A methionine sits close to the C-terminus of the target, UPF0122 protein SAMN04487792_0668, offering a flexible, greasy side chain and a backbone carbonyl that can accept a hydrogen bond. Beside it runs a helical surface of leucines, isoleucines and valine, bordered by charged residues and tyrosines. The binder is a helical minibinder of 63 residues.

Target sequence: MDELEKNETIGDLYAYYGKLLTKSQQNYFEDYYYNDLSLSEIAANHQVSRQAVYDNLRRCRKLLFNYEEKLQMQKEYNEIEQALASLSEIVKQKKQDQALSLINDLLAKMRGE

Starting binder: SPITEEEREKNDKELAEALAEIIEKYGKTIEGIVAFLDVTKDNPRLVSREVLIEAIEELLELL

This is the structural model for those sequences.
Amino acid sequence: MDELEKNETIGDLYAYYGKLLTKSQQNYFEDYYYNDLSLSEIAANHQVSRQAVYDNLRRCRKLLFNYEEKLQMQKEYNEIEQALASLSEIVKQKKQDQALSLINDLLAKMRGE
Amino acid sequence: SPITEEEREKNDKELAEALAEIIEKYGKTIEGIVAFLDVTKDNPRLVSREVLIEAIEELLELL
Repeated sequence: MDELEKNETIGDLYAYYGKLLTKSQQNYFEDYYYNDLSLSEIAANHQVSRQAVYDNLRRCRKLLFNYEEKLQMQKEYNEIEQALASLSEIVKQKKQDQALSLINDLLAKMRGE
Repeated sequence: SPITEEEREKNDKELAEALAEIIEKYGKTIEGIVAFLDVTKDNPRLVSREVLIEAIEELLELL
């Protein structure tokens, strides 16, 4: 039950990696997470047991987290978001040395260096 | 917030045009580049790496 928690993290992972799931897995995920169908409703719609729906969703979630472990797209975007917010503030405060350092670090990160 | 590849490409083009417009209308200024980055910082995945790198490089040239 708590393995199927609905939060921003799982939504972001699906946005990045959902295409790597099978079409069936995508349908189960979207039914539960986007369309807010209950496990019982999904089970009825797909003519399977409630346990089979739960197992499918748990597998989908595990695959999404495994993709993130290997590819780190969510982590990378979060780090870039934080760096841009810091850079904007540092430049507004006219802290030139800090701005130059952060710019060089950020460019190296974004260029894969 | 999920976006499609087509939406990403459209956003990239629009945001690259916005950066070019900022530079053309207001000149190459620190304030303009910071304003562009402020718009994008909450959703960096809506802007391609290339456009963000260009904007950050423009800022570097002004410092």

All structures and outcomes here come from computation, and none has been measured. Each variant is built on the best design so far, called the reference, and compared with it. Substitutions always belong to the binder, whose second and third helices form most of the interface.

The first variant, I53V with L63A, scores far below the starting design. In the reference, I53 rests against the target's L107 and M110, while the terminal L63 touches target L100 and hydrogen-bonds through its backbone to target Q96. Both substitutions remove nonpolar surface, and the model can no longer place the binder reliably. Either could be responsible.

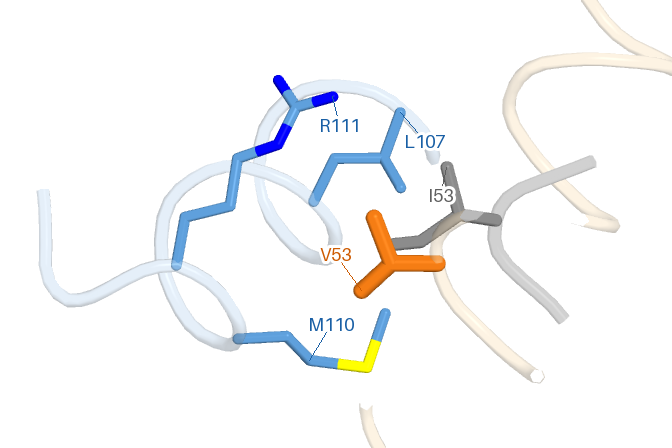
I53V beside target L107, M110 and R111, with the old side chain in gray, the new one in orange and target residues in blue. These views use one predicted model apiece and draw its polar contacts as dashes; only those that persist from model to model count as bonds in the text.

Combining R8E, R45Y and L52F gives a much poorer predicted binder. Originally R8 grazes the target's Y77, R45 lies against its Y16 and Y77, and L52 meets its L84 and M110. The variant has no dependable binding geometry. Lost positive charge and a bulkier ring at position 52 are both plausible causes.

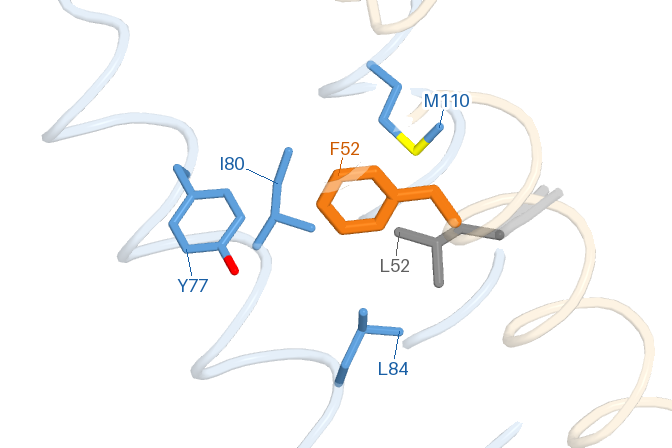
L52F with target Y77, I80, L84 and M110.

R49S alone makes the design far less likely to bind, by the model. This helix 3 arginine forms a salt bridge with target E76 and a hydrogen bond to the backbone of target M110. Serine is short and uncharged, and with it the predicted placement becomes uncertain. We can infer that arginine helps anchor the binder by linking two parts of the target.

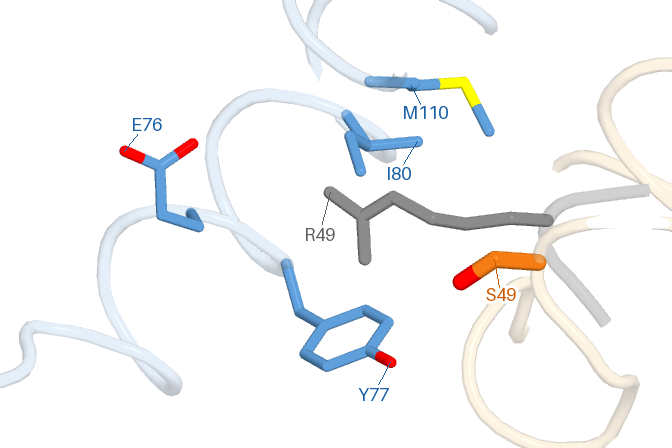
R49S with target E76, Y77, I80 and M110.

The pair I53Y and E57I underperforms badly in silico. Both original residues touch target L107, with I53 also reaching M110 and E57 pairing with R111. No reliable complex emerges. Tyrosine may crowd the site, or isoleucine may suit the edge poorly, but the pair cannot tell us which.

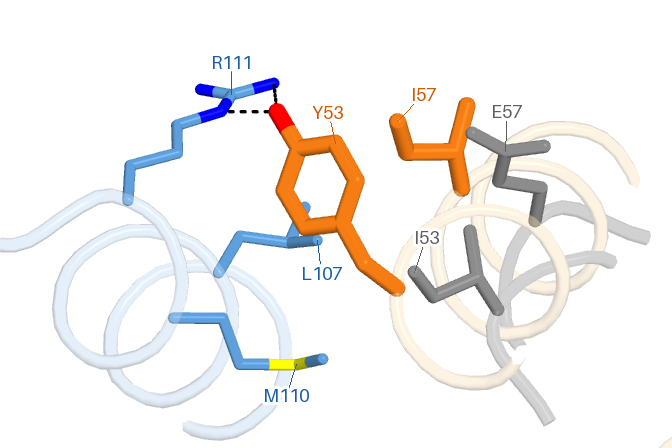
I53Y and E57I with target L107, M110 and R111.

With D42A, P44A and I56W, the variant scores about level with the reference. A42 removes a negative charge near target E81, and A44 gives up proline's contact with that glutamate, only brushing target Y77. W56 keeps the target's I103, L106 and L107 and adds L84 and M110, so this patch appears to have room for a large ring. Elsewhere, helix 2 gains nonpolar contacts while D38 loses its polar ones. Gains and losses may cancel, and the starting design stays the reference.

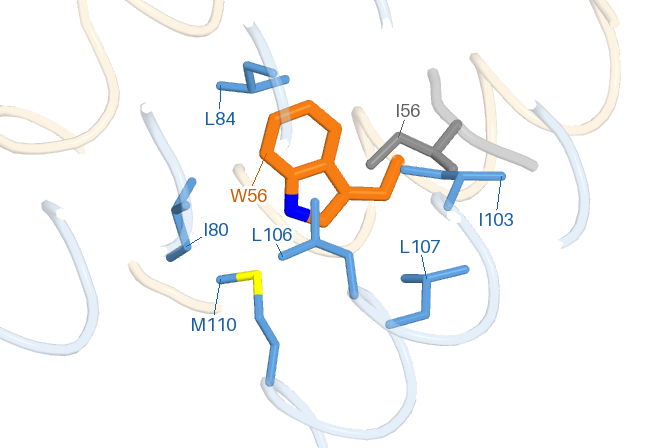
I56W with target I80, L84, I103, L106, L107 and M110.

R49Y is expected to reduce affinity. Tyrosine has more reach than serine and can donate a hydrogen bond, yet it offers no positive charge to target E76, and the binder's position is again uncertain. Size alone does not seem to replace arginine.

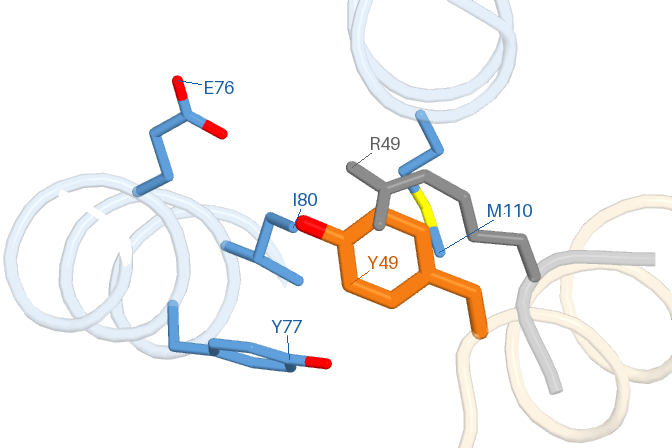
R49Y with target E76, Y77, I80 and M110.

R8I leaves predicted binding essentially unchanged. The helix 1 arginine only skims target Y77, and isoleucine makes no lasting contact. Position 8 appears peripheral, and the substitution is not kept.

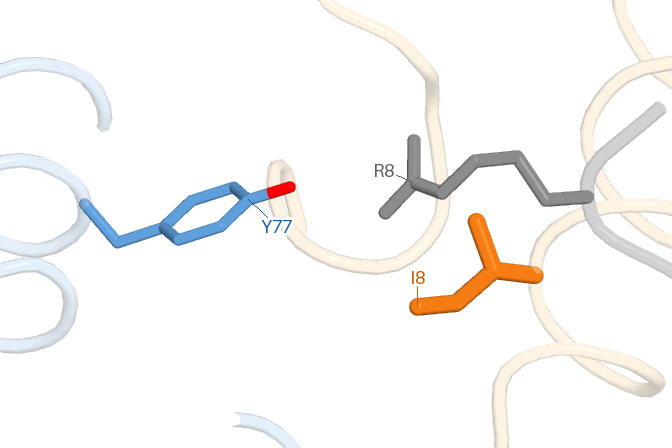
R8I near target Y77.

T40V outperforms the reference in silico. Threonine in helix 2 has no consistent partner, whereas valine lightly touches target L84. Exchanging a hydroxyl for a methyl preserves the shape and probably suits this leucine neighbor better. The rest of the helix adjusts too: I33 meets target V91 and L37 meets target L87 and S88, while V34 leaves V91 and D38 loses its bonds to target S88 and K92. This variant becomes the reference.

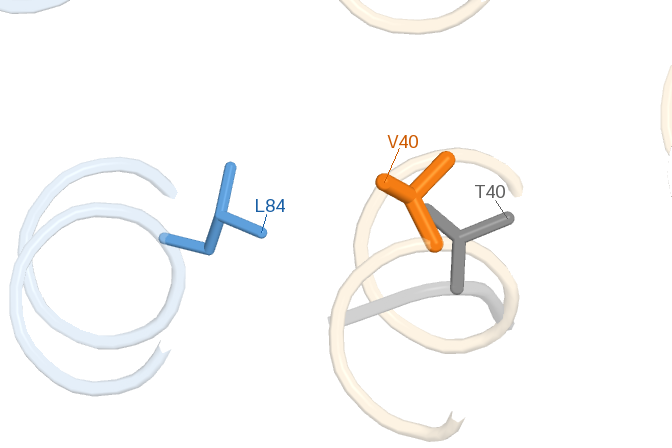
T40V near target L84.

On this background, I30V scores far lower. I30 sits against target V91, which the shorter valine hardly reaches. Helix 2 reverts toward its earlier contacts: V34 and D38 regain theirs, I33 leaves target V91, L37 leaves target S88, and R45 loses a salt bridge with target E81. The missing methyl group may matter here because it supports the new arrangement.

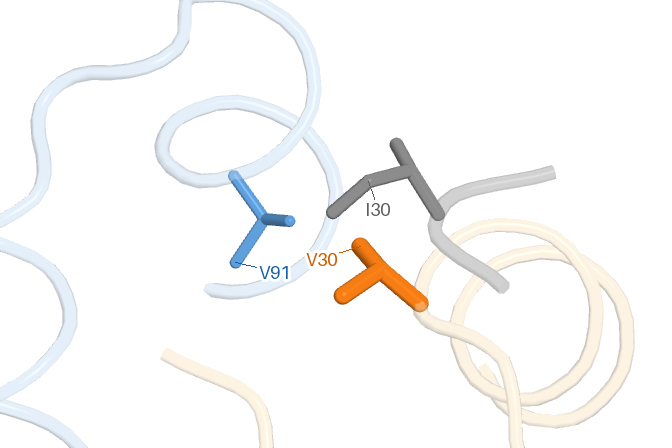
I30V near target V91, with the old binder laid onto the new pose.

Together, I33F, L37F and I56A are expected to reduce affinity sharply. F33 loses target V91, and F37 contacts target L84 and L87 instead of L87 and S88. A56 retains only L107 from a target patch that also included I103, L106 and M110. The binder shifts, and R45 separates from target E81. Hollowing out position 56 is a plausible cause, though the added rings may contribute.

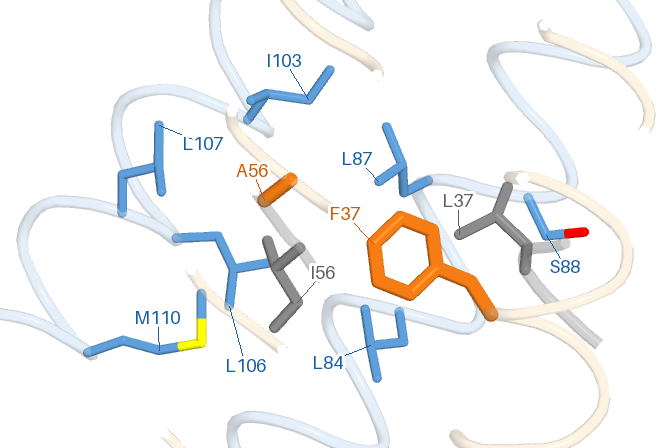
I56A and L37F with target L84, L87, S88, I103, L106, L107 and M110.

A variant carrying I3L, R45P and R49N is a far poorer predicted binder. Position 3 has no steady partner either way. R45, however, forms salt bridges with the target's D12 and E81 and a hydrogen bond with its Y16. Proline can do none of this and may disturb the helix. The binder docks differently, with P45 grazing target Q96 and N49 finding no replacement for target E76 and M110.

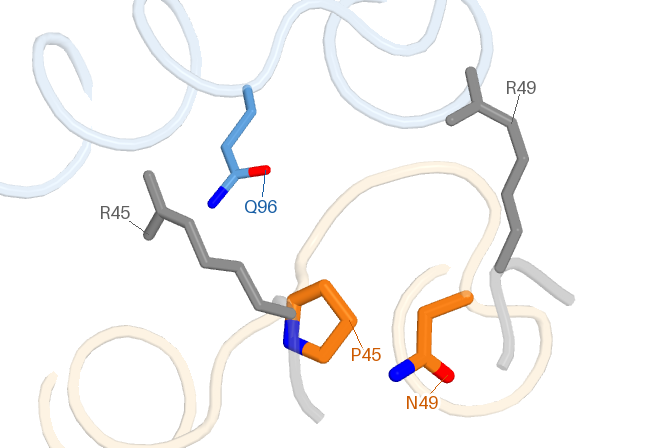
R45P and R49N with target Q96, the old binder laid onto the new pose.

S1P, V40Q and R49S together score far below the reference. P1 loses serine's backbone hydrogen bond to target Y34. In a different binding mode, Q40 leaves target L84 to skim L100 and I103, and S49 ends up by target V91 and K94. R49S is damaging alone, so this result says little about the other substitutions.

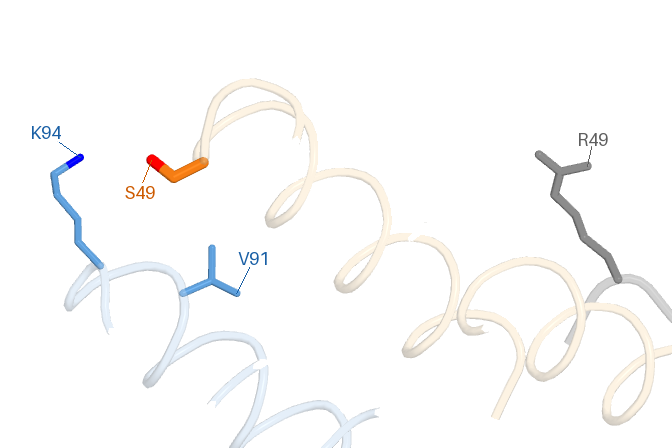
R49S with target V91 and K94, the old binder laid onto the new pose.

The combination A35L, D38K and P44V is more likely to bind, by the model. Neither L35 nor K38 holds a steady target contact, and D38 had only been brushing target S88. Where P44 touched just E81, V44 lies against the target's Y77, I80 and E81, and binder K41 now meets E81 too. Broader nonpolar coverage is a reasonable explanation, although helix stability or overall charge could also matter. All three substitutions enter the reference.

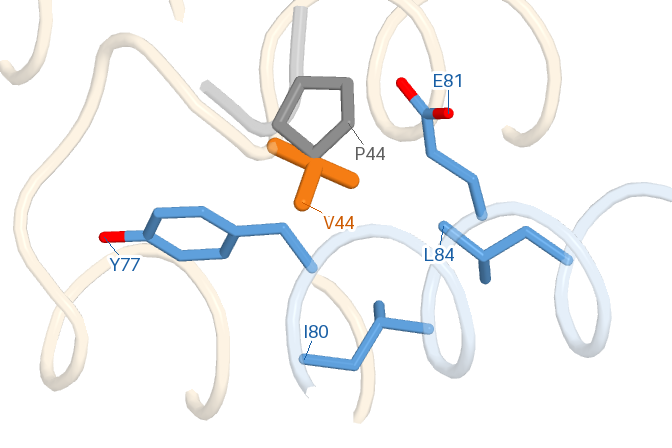
P44V with target Y77, I80, E81 and L84.

I3T, L52M and L60F make no appreciable difference in silico. Position 3 still grazes target A15, and M52 keeps target M110 but loses I80. F60 extends from target I103 to L100, N104 and L107, while L63 loses target A99 and I103, and S1 its hydrogen bond to target Y34. The ring's wider footprint may be offset by these losses. The reference stands.

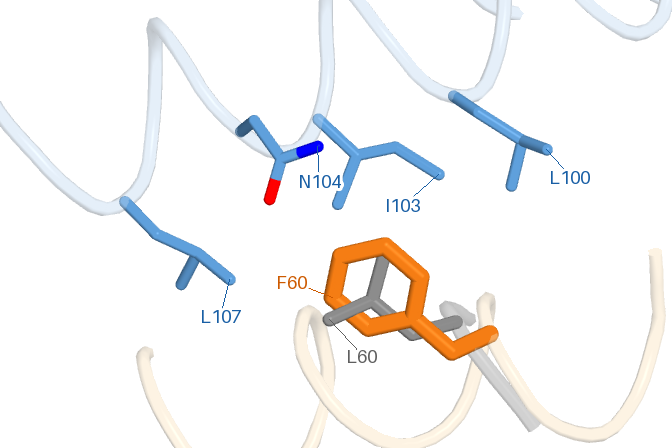
L60F with target L100, I103, N104 and L107.

I30V, tried on the present reference, scores about the same as that design. Position 30 now rests on target K94, which valine reaches as well as isoleucine does, and L63 loses contact with target I103. The substitution is not adopted. Its earlier cost apparently depended on the surrounding arrangement, so a lesson from one background need not transfer to another.

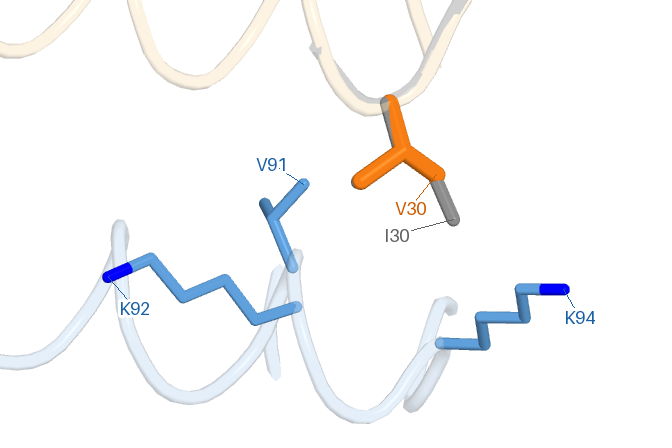
I30V with target V91, K92 and K94.

With R45E, R49Y and L59Y, the design underperforms in silico. The salt bridges to target D12, E81 and E76 disappear, and a glutamate at position 45 would be expected to repel that acidic region. The binder relocates, putting E45 against target Q96 and Y49 against target K94, while Y59 trades target I103 for a glancing contact with L84.

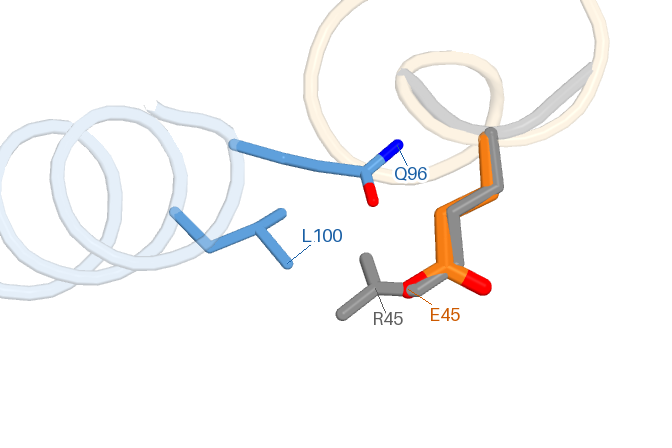
R45E with target Q96 and L100, the old binder laid onto the new pose.

E57A with L59A yields a better predicted binder. A57 still touches target L107 but gives up the salt bridge to R111, and A59 only brushes target I103. Meanwhile I53 gains target R111, I56 gains target L84 and V34 regains target V91, though S1 loses its bond to target Y34. Smaller, helix-favoring side chains may let their neighbors settle more closely, but neither substitution is tested alone. Both are kept.

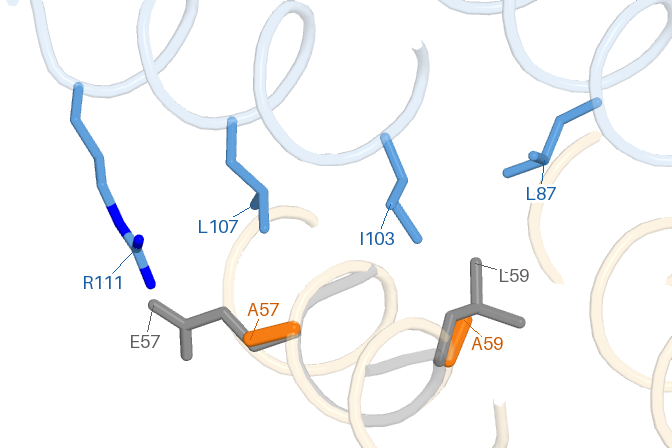
E57A and L59A with target L87, I103, L107 and R111.

This variant is the best overall. Carrying A35L, D38K, T40V, P44V, E57A and L59A, it scores far above the starting design and has a confidently predicted interface.

Final binder: SPITEEEREKNDKELAEALAEIIEKYGKTIEGIVLFLKVVKDNVRLVSREVLIEAIAEALELL

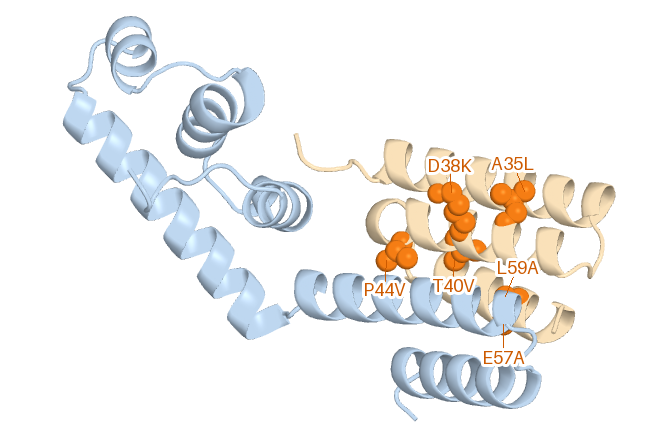
The whole final complex, with the target in pale blue, the binder in pale orange and side chains that differ from the start as orange spheres.

For this target, the predictions favor a broad nonpolar face with positive charge at one end. The clearest preference is arginine at binder position 49, linking target E76 to the backbone of M110. R45, which engages target Y16, N78 and E81, also seems worth keeping, although it is only ever replaced alongside other residues.

On helix 2, the model favors aliphatic side chains: I30, I33 and V34 around target V91, L37 against L87, V40 against L84, and V44 against Y77 and I80. On helix 3 and the tail, L52, I53, I56, L60 and L63 cover the target's I80 and its hydrophobic stretch from L100 to M110. Aromatic rings at 56 and 60 are tolerated in the combinations tried, without net gain. Alanine serves at 57 and 59, and the salt bridges to target K92 and R111 appear dispensable.

The predictions argue against replacing either interface arginine and against a polar side chain at 40. More tentatively, they discourage shrinking 53, 56 or 63, or placing aromatic rings at 33, 37, 52 or 53, since those substitutions appear only in combinations that score poorly.